# Mutating a minibinder against 4a-hydroxytetrahydrobiopterin dehydratase

The target is 4a-hydroxytetrahydrobiopterin dehydratase from a Deltaproteobacteria bacterium.

Target sequence: MQKTSDIDAMTTLTVSRDGLTREELAHELQLLGKRWSVVSGELRLELLGTMAKTGMVAAFAGALAEEINHHPRILLEYAGLRLMVHTQDATTVTVMDLVYAARLEQWLRSNTWPEKR

Starting binder sequence: DNYDFEEQLEFKDSKGNKVVAKVFIEKKGPSVYEVLAIFDVNGEEWELRMTIKEKITSFKELMSVIIENIKEAIKDIQ

Predicted structure:
């Protein structure tokens, strides 16, 4: 995969089950921002906020999952939301996981979602 | 990060508290701006990444839009 320049470029990648190298993943993760991490081969999103606000994120995440046919696990709690996306039978983050995360992050940035440093 | 310029903004939030924000701005197209804002709330440092898709005709107008986005985000923190 060619390194992308920003989140917008990331959303336009051709969806595939191809895994990222460690270097590619580190580059794209930096572009996604601090609310994203990789844990056990999964892209993970962490959000703090009221359940009313994080519930809206969960609703968009569900609609996005249906749109691109790639489905995360979502944990919605009092203090926040945790979302995990991975590709079945993949041992690393794939281009499909990355496209999902990029689309969700693009939405978050358009909705002015802050994060603590 | 690729940005075209940075600014420091001072304003009051909806509760009258002084906010100082450092903002990094990249113009991605004629009406598209990518902005990273860094600011303190209650002694903690926060960041806000925002995409502004609006026709903006002046520097002052762009700063006003950025400030309003930061103010809105601060409501969610407090």
């Amino acid at each position: 995969m060619q390194k992308t320049s920003d989140i917008d470029a990331m959303t336009t990648l051709t969806v595939s089950r191809d895994g990222l190298t460690r270097e590619e993943l580190a580059h794209e993760l930096q572009l996604l921002g601090k609310r994203w991490s990789v844990v056990s081969g999964e892209l993970r999103l962490e959000l703090l906020g009221t359940m009313a606000k994080t519930g809206m994120v969960a609703a968009f995440a569900g609609a996005l999952a249906e749109e691109i046919n790639h489905h995360p696990r979502i944990l919605l709690e009092y203090a926040g939301l945790r979302l995990m996306v991975h590709t079945q039978d993949a041992t690393t983050v794939t281009v499909m996981d990355l496209v999902y995360a990029a689309r969700l992050e693009q939405w978050l940035r358009s909705n002015t979602w802050p994060e603590k440093r | 990060d690729n940005y075209d310029f940075e600014e420091q903004l001072e304003f009051k939030d909806s509760k009258g508290n002084k906010v100082v924000a450092k903002v990094f701005i990249e113009k991605k197209g004629p009406s598209v701006y990518e902005v990273l804002a860094i600011f303190d709330v209650n002694g903690e440092e926060w960041e806000l990444r925002m995409t502004i898709k609006e026709k903006i005709t002046s520097f002052k107008e762009l700063m006003s839009v950025i400030i309003e986005n930061i103010k809105e985000a601060i409501k969610d923190i407090q």

All structures and binding effects here are computed rather than measured, and may be mistaken.

## Glutamate 45 to methionine

The variant with binder glutamate 45 changed to methionine shows essentially unchanged predicted binding. The mutation removes a charge from the fourth strand, but neither sequence docks reliably, so there are no contacts to compare. The starting design remains the reference, the design to beat.

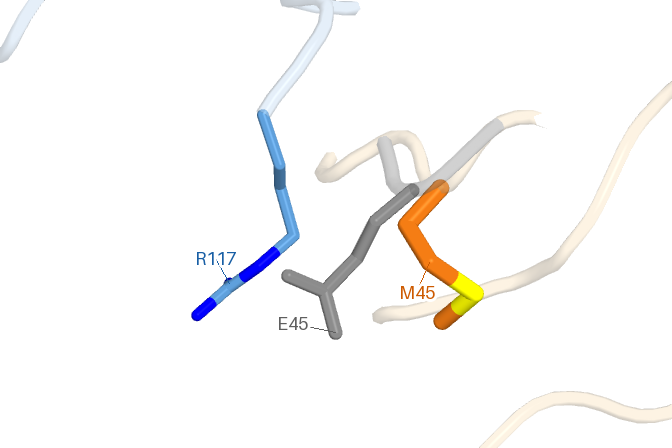
Glutamate 45 to methionine near target Arg117, with the old side chain gray, the new one orange and target residues blue. Dashes in these pictures mark polar contacts in a single prediction; some don't hold up in repeat predictions, and the text doesn't count them.

## Glutamate 34 to phenylalanine

With glutamate 34 changed to phenylalanine, the binder is predicted to far outperform the reference. A defined complex emerges, with Phe34 on the third strand resting against target Asp6 and Asp8. The ring probably offers a broad contact surface where glutamate would be repelled. This variant becomes the reference.

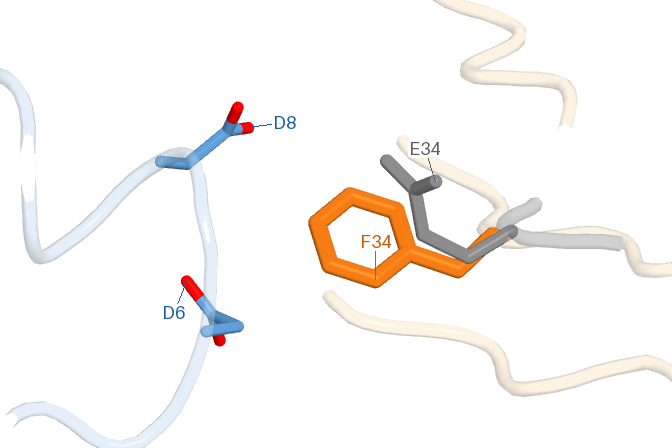
Glutamate 34 to phenylalanine, with target Asp6 and Asp8.

## Threonine 51 to isoleucine and aspartate 76 to arginine

Introduced together, threonine 51 to isoleucine and aspartate 76 to arginine are a large improvement for predicted binding. On the fourth strand, Ile51 keeps the backbone hydrogen bond to target Arg109 and adds packing against Gln106 and Arg109.

On the helix, Arg76 gives up aspartate's salt bridge to target Lys53 but hydrogen-bonds to that residue through its own backbone. It also bonds to the backbone of target Asn111 and Thr112 and lies against Trp113 and Pro114. Binder Asn69 and Ala73 now meet target Thr112. Either mutation could drive the gain, and both enter the reference.

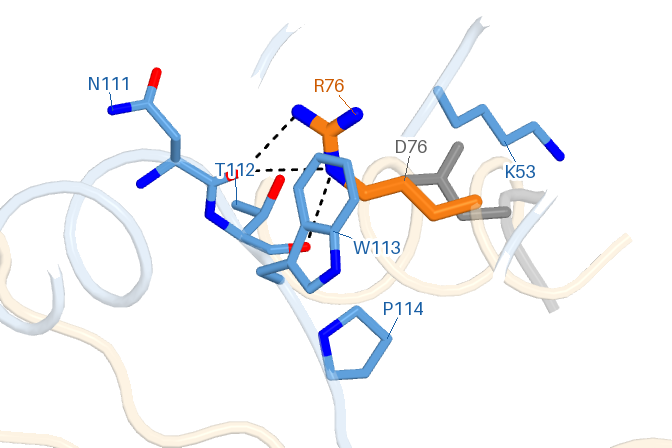
Aspartate 76 to arginine, with target Lys53 and Asn111 through Pro114.

## Lysine 75 to glutamate and arginine 76 to isoleucine

The variant combining lysine 75 to glutamate and arginine 76 to isoleucine shows much poorer predicted binding. Both helix residues had made backbone hydrogen bonds to target Lys53, and now no dependable complex forms. Losing arginine's side-chain hydrogen bonds may contribute. The reference stands.

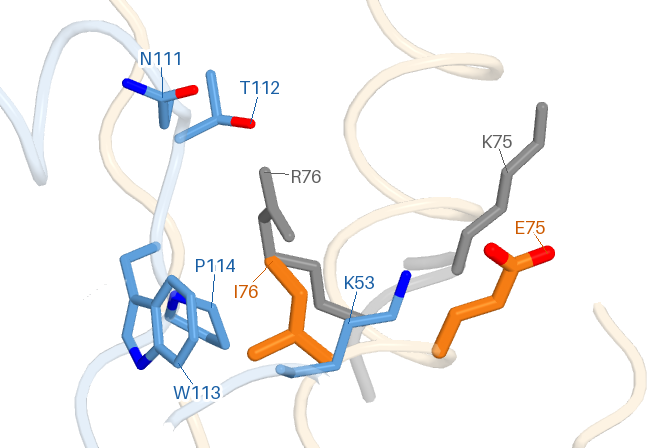
Arginine 76 to isoleucine and lysine 75 to glutamate, with target Lys53 and Asn111 through Pro114.

## Phenylalanine 34 to leucine and glutamate 47 to threonine

Given phenylalanine 34 to leucine and glutamate 47 to threonine, the binder is predicted to fall far below the reference. Its placement becomes uncertain. Leucine lacks the flat ring that met target Asp6 and Asp8, and threonine cannot replace Glu47's salt bridge to target Arg117. Either loss could be responsible.

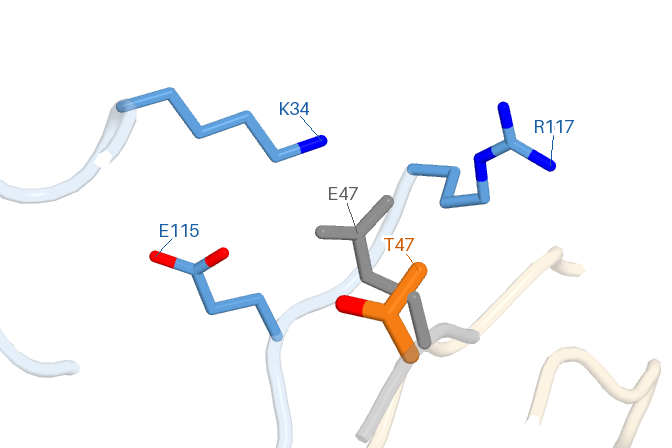
Glutamate 47 to threonine, overlaid on the earlier pose, with target Lys34, Glu115 and Arg117.

## Phenylalanine 34 to alanine, isoleucine 38 to glutamate and glutamate 44 to alanine

Together, phenylalanine 34 to alanine, isoleucine 38 to glutamate and glutamate 44 to alanine are a major setback for predicted binding. Glu38 gains a salt bridge to target Arg117, but Ala34 loses steady contact and Ala44 only grazes target Lys116, formerly a salt-bridge partner. Binder Ile51 also lets go of target Gln106 and Arg109. The new charge pair apparently cannot offset these losses.

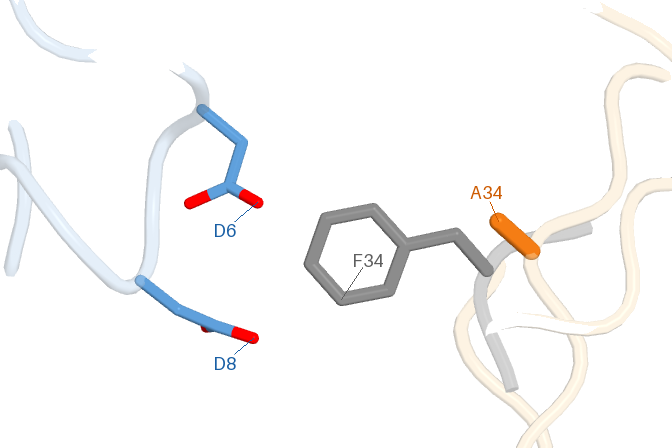
Phenylalanine 34 to alanine, with target Asp6 and Asp8.

## Glutamate 44 to aspartate, glutamate 47 to arginine and methionine 50 to leucine

The variant with glutamate 44 to aspartate, glutamate 47 to arginine and methionine 50 to leucine shows far weaker predicted binding. No clear arrangement survives. Arg47 puts a positive charge where glutamate paired with target Arg117, and Asp44 has less reach toward target Lys116. Met50 only brushed target Arg109, so the other two mutations are likelier causes.

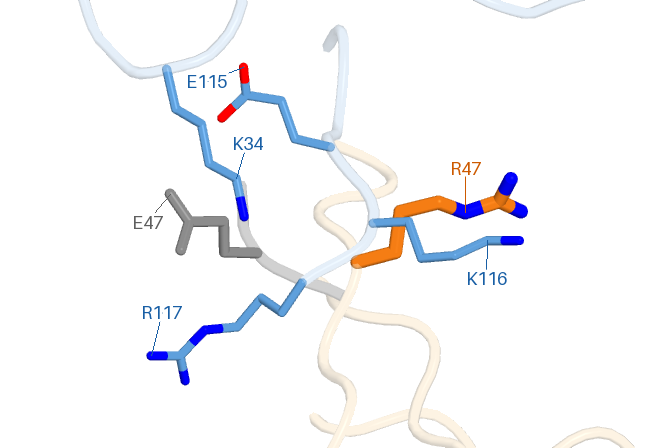
Glutamate 47 to arginine, overlaid on the earlier pose, with target Lys34, Glu115, Lys116 and Arg117.

## Glutamate 44 to glycine, lysine 53 to leucine and glutamate 72 to asparagine

With glutamate 44 to glycine, lysine 53 to leucine and glutamate 72 to asparagine, the binder badly underperforms the reference in the prediction. It no longer docks reliably. Binder Glu44 and Lys53 had formed salt bridges with target Lys116 and Asp8, which neutral replacements cannot make. Glu72's contact with target Thr112 may also suffer.

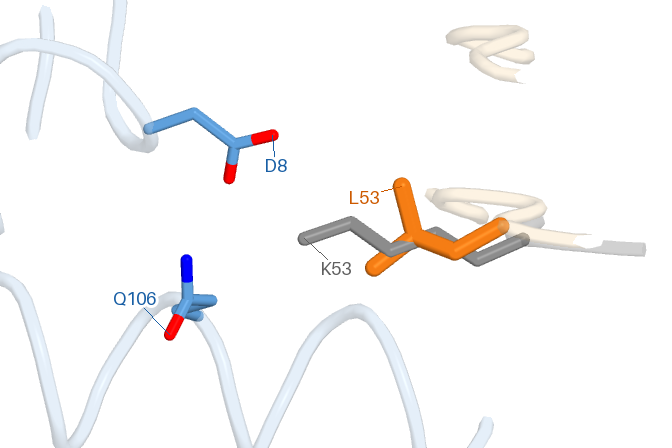
Binder lysine 53 to leucine, overlaid on the earlier pose, with target Asp8 and Gln106.

## Arginine 76 to isoleucine

Introduced alone, arginine 76 to isoleucine is a large setback for predicted binding. The complex becomes ill-defined, probably because isoleucine's side chain cannot hydrogen-bond to the backbone of target Asn111 and Thr112. In this reference, the mutation does its damage without any change at binder Lys75.

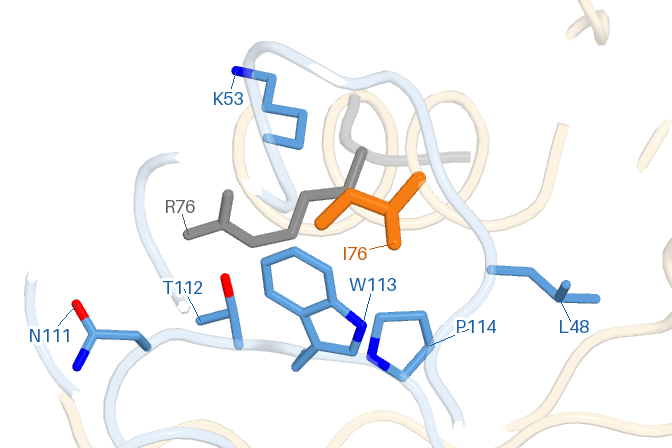
Arginine 76 to isoleucine, with target Leu48, Lys53 and Asn111 through Pro114.

## Isoleucine 38 to valine, glutamate 45 to leucine and glutamine 78 to lysine

The variant carrying isoleucine 38 to valine, glutamate 45 to leucine and glutamine 78 to lysine shows much poorer predicted binding. Its position on the target is unresolved. Ile38 and Glu45 both held target Arg117, and their replacements offer less bulk and no salt bridge, respectively. Lys78 also adds positive charge near target Lys53. All three could contribute.

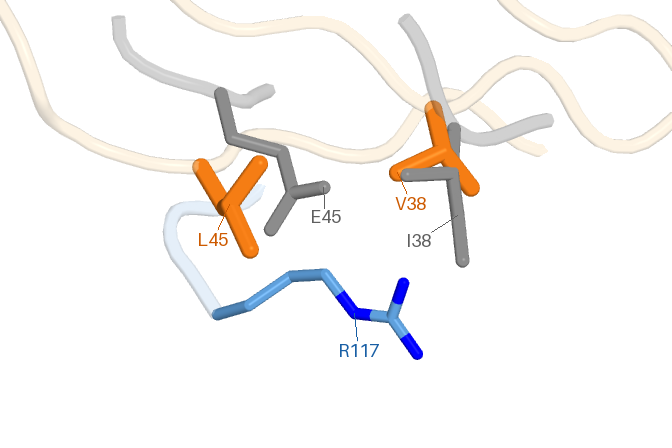
Glutamate 45 to leucine and isoleucine 38 to valine, with target Arg117.

## Glutamate 45 to serine, isoleucine 51 to valine and lysine 53 to tyrosine

Given glutamate 45 to serine, isoleucine 51 to valine and lysine 53 to tyrosine, the binder is expected to trail the reference by far. No settled complex appears. The mutations remove the charges that paired with target Arg117 and Asp8 and trim the side chain beside target Gln106 and Arg109, plausibly loosening both ends of the fourth strand.

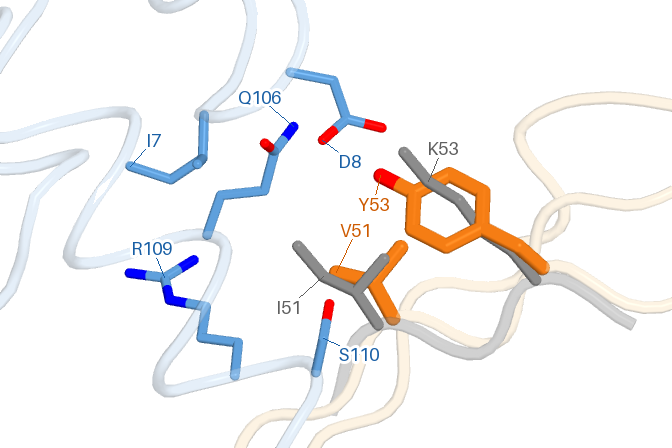
Binder isoleucine 51 to valine and lysine 53 to tyrosine, overlaid on the earlier pose, with target Ile7, Asp8, Gln106, Arg109 and Ser110.

## Glutamate 44 to aspartate, glutamate 47 to aspartate and lysine 53 to arginine

Combined, glutamate 44 to aspartate, glutamate 47 to aspartate and lysine 53 to arginine are a severe setback for predicted binding. Every charge is preserved, yet docking becomes unreliable. The salt bridges to target Lys116, Arg117 and Asp8 may depend on side-chain length and shape, though which matters most is unclear.

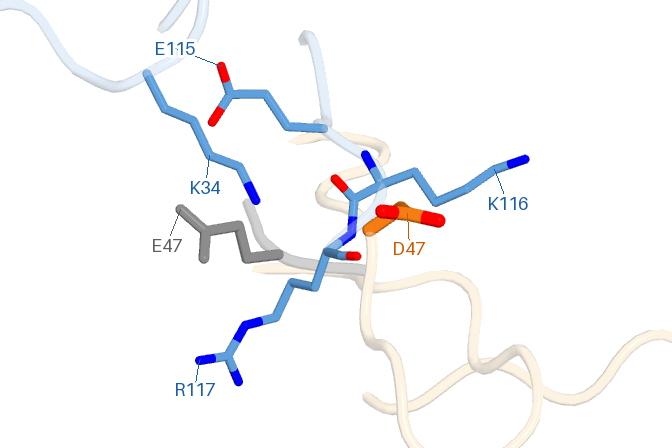
Glutamate 47 to aspartate, overlaid on the earlier pose, with target Lys34, Glu115, Lys116 and Arg117.

## Arginine 49 to lysine, isoleucine 51 to threonine and glutamine 78 to tyrosine

The variant with arginine 49 to lysine, isoleucine 51 to threonine and glutamine 78 to tyrosine shows poorer predicted binding. Lys49 still lies against the like-charged target Arg109, and Tyr78, like glutamine, only skims target Lys53. Thr51 keeps its backbone hydrogen bond but loses the packing against target Gln106 and Arg109, making it the likeliest cause.

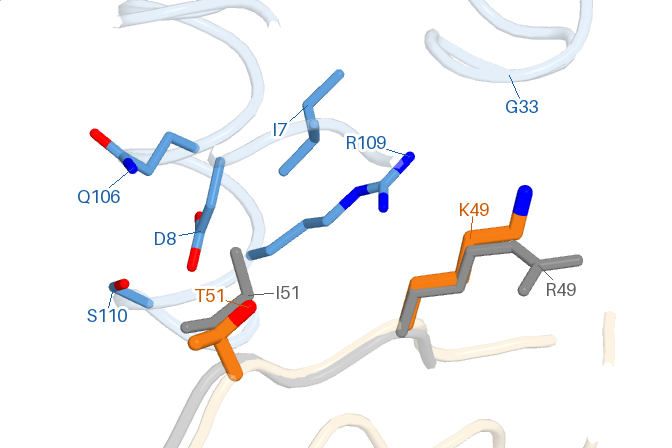
Isoleucine 51 to threonine and arginine 49 to lysine, with nearby target residues including Gln106 and Arg109.

## Isoleucine 38 to leucine and isoleucine 51 to leucine

With isoleucine 38 to leucine and isoleucine 51 to leucine, the binder is predicted to perform far below the reference. It has no well-defined placement, although size and hydrophobicity are retained. Isoleucine branches nearer the backbone, which may better suit these strands and the fit against target Arg117, Gln106 and Arg109.

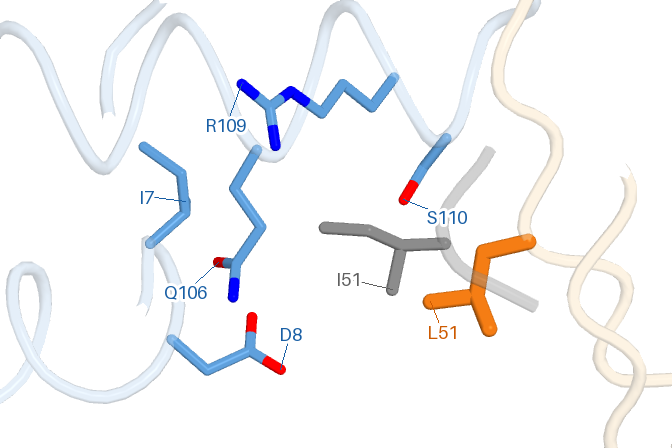
Isoleucine 51 to leucine, with target Ile7, Asp8, Gln106, Arg109 and Ser110.

## Tryptophan 46 to tyrosine, leucine 48 to alanine and arginine 76 to isoleucine

Introduced together, tryptophan 46 to tyrosine, leucine 48 to alanine and arginine 76 to isoleucine are an improvement for predicted binding. Tyr46 stays against target Glu115 and Lys116 but leaves Pro114, while Ala48 keeps Pro114 and releases Thr112 and Trp113. Ile76 loses arginine's bonds to target Asn111 and Thr112, yet retains the backbone bond to Lys53 and the contact with Trp113 and Pro114.

Binder Lys28 now rests against target Asp6, and binder Met50 meets target Thr112 as binder Glu72 leaves it. Since Ile76 alone was harmful, the smaller residues at 46 and 48 may let the target's tail settle in a way that suits it. All three enter the reference.

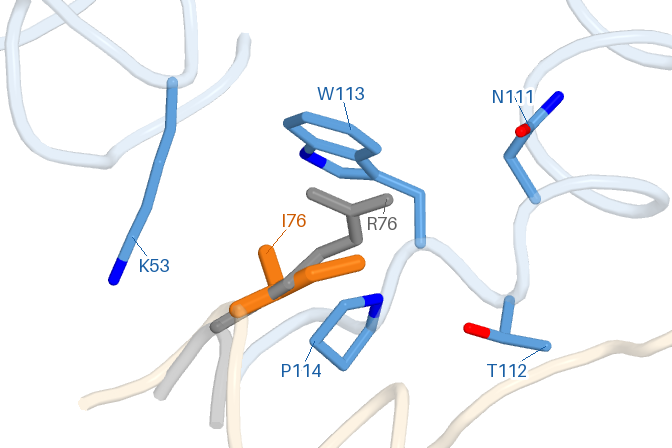
Arginine 76 to isoleucine, with target Lys53 and Asn111 through Pro114.

## Phenylalanine 34 to arginine

The phenylalanine 34 to arginine variant shows much poorer predicted binding. Phe34 covered target Asp6, Ile7 and Asp8, whereas Arg34 makes no lasting contact despite its complementary charge. The binder shifts, and its Lys28 loses a salt bridge to target Asp6. This patch seems to need the ring's surface more than a positive charge.

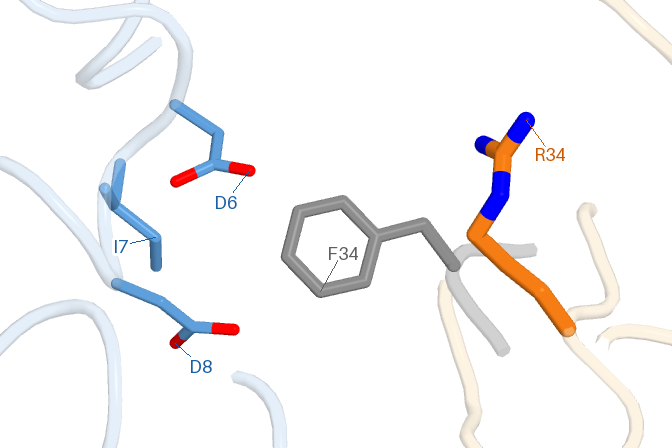
Phenylalanine 34 to arginine, with target Asp6, Ile7 and Asp8.

## Lysine 22 to aspartate, valine 32 to aspartate and threonine 57 to serine

Given lysine 22 to aspartate, valine 32 to aspartate and threonine 57 to serine, the binder is predicted to fall well short of the reference. Positions 22 and 57 make no stable target contact before or after. Val32 lightly touched target Asp8, so Asp32 brings like charges together. That repulsion may explain why binder Phe34 slips off target Asp6 and Ile7, and binder Lys28 off Asp6.

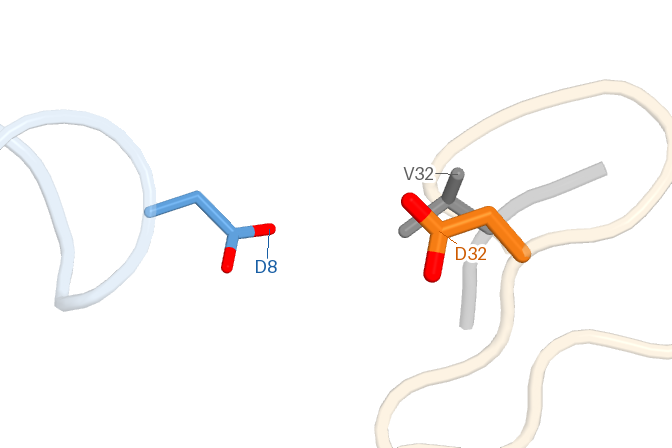
Valine 32 to aspartate, with target Asp8.

## Phenylalanine 34 to arginine and methionine 63 to leucine

Paired, phenylalanine 34 to arginine and methionine 63 to leucine are a large setback for predicted binding. Arg34 again fails to hold target Asp6, Ile7 and Asp8, and helix position 63 engages the target with neither side chain. Binder Ile51 also loses target Gln106. New contacts, including a hydrogen bond from binder Asn69 to target Thr112, do not compensate, and the reference is kept.

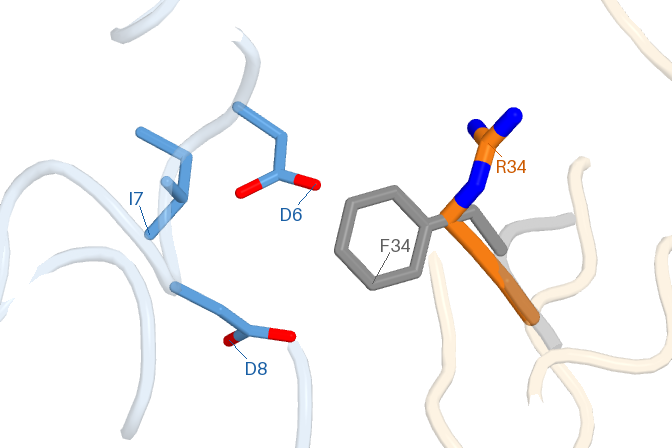
Phenylalanine 34 to arginine, with target Asp6, Ile7 and Asp8.

## The resulting design and what the target favors

The best design overall differs from the start by glutamate 34 to phenylalanine, tryptophan 46 to tyrosine, leucine 48 to alanine, threonine 51 to isoleucine and aspartate 76 to isoleucine. It is predicted to bind far better, through a confidently modelled interface.

Final binder sequence: DNYDFEEQLEFKDSKGNKVVAKVFIEKKGPSVYFVLAIFDVNGEEYEARMIIKEKITSFKELMSVIIENIKEAIKIIQ

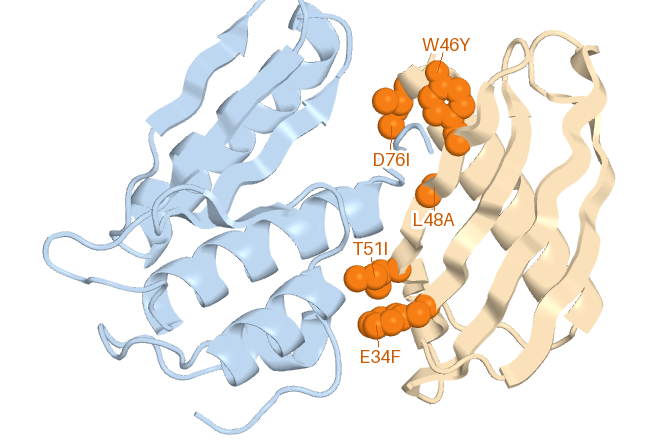
The final complex, with the target pale blue, the binder pale orange and side chains that differ from the start as orange spheres.

The predictions favor a binder strand that pairs backbone to backbone with target Arg109, Glu115 and Arg117. Glutamates at binder positions 44, 45 and 47 complement target Lys116, Arg117 and Lys34, while binder Ile38 and Ile51 add packing against target Arg117, Gln106 and Arg109. Evidence for these side chains comes mostly from combined mutations.

At target Asp6, Ile7 and Asp8, the predictions favor an aromatic ring at binder position 34, supported by lysines at 28 and 53. Around target Trp113 and Pro114, they favor Ile76 together with Tyr46 and Ala48, but arginine at 76 when the bulkier Trp46 and Leu48 remain.

They disfavor replacing Phe34, adding negative charge near target Asp8, shortening or neutralizing those glutamates, and treating leucine or valine as interchangeable with the strand isoleucines.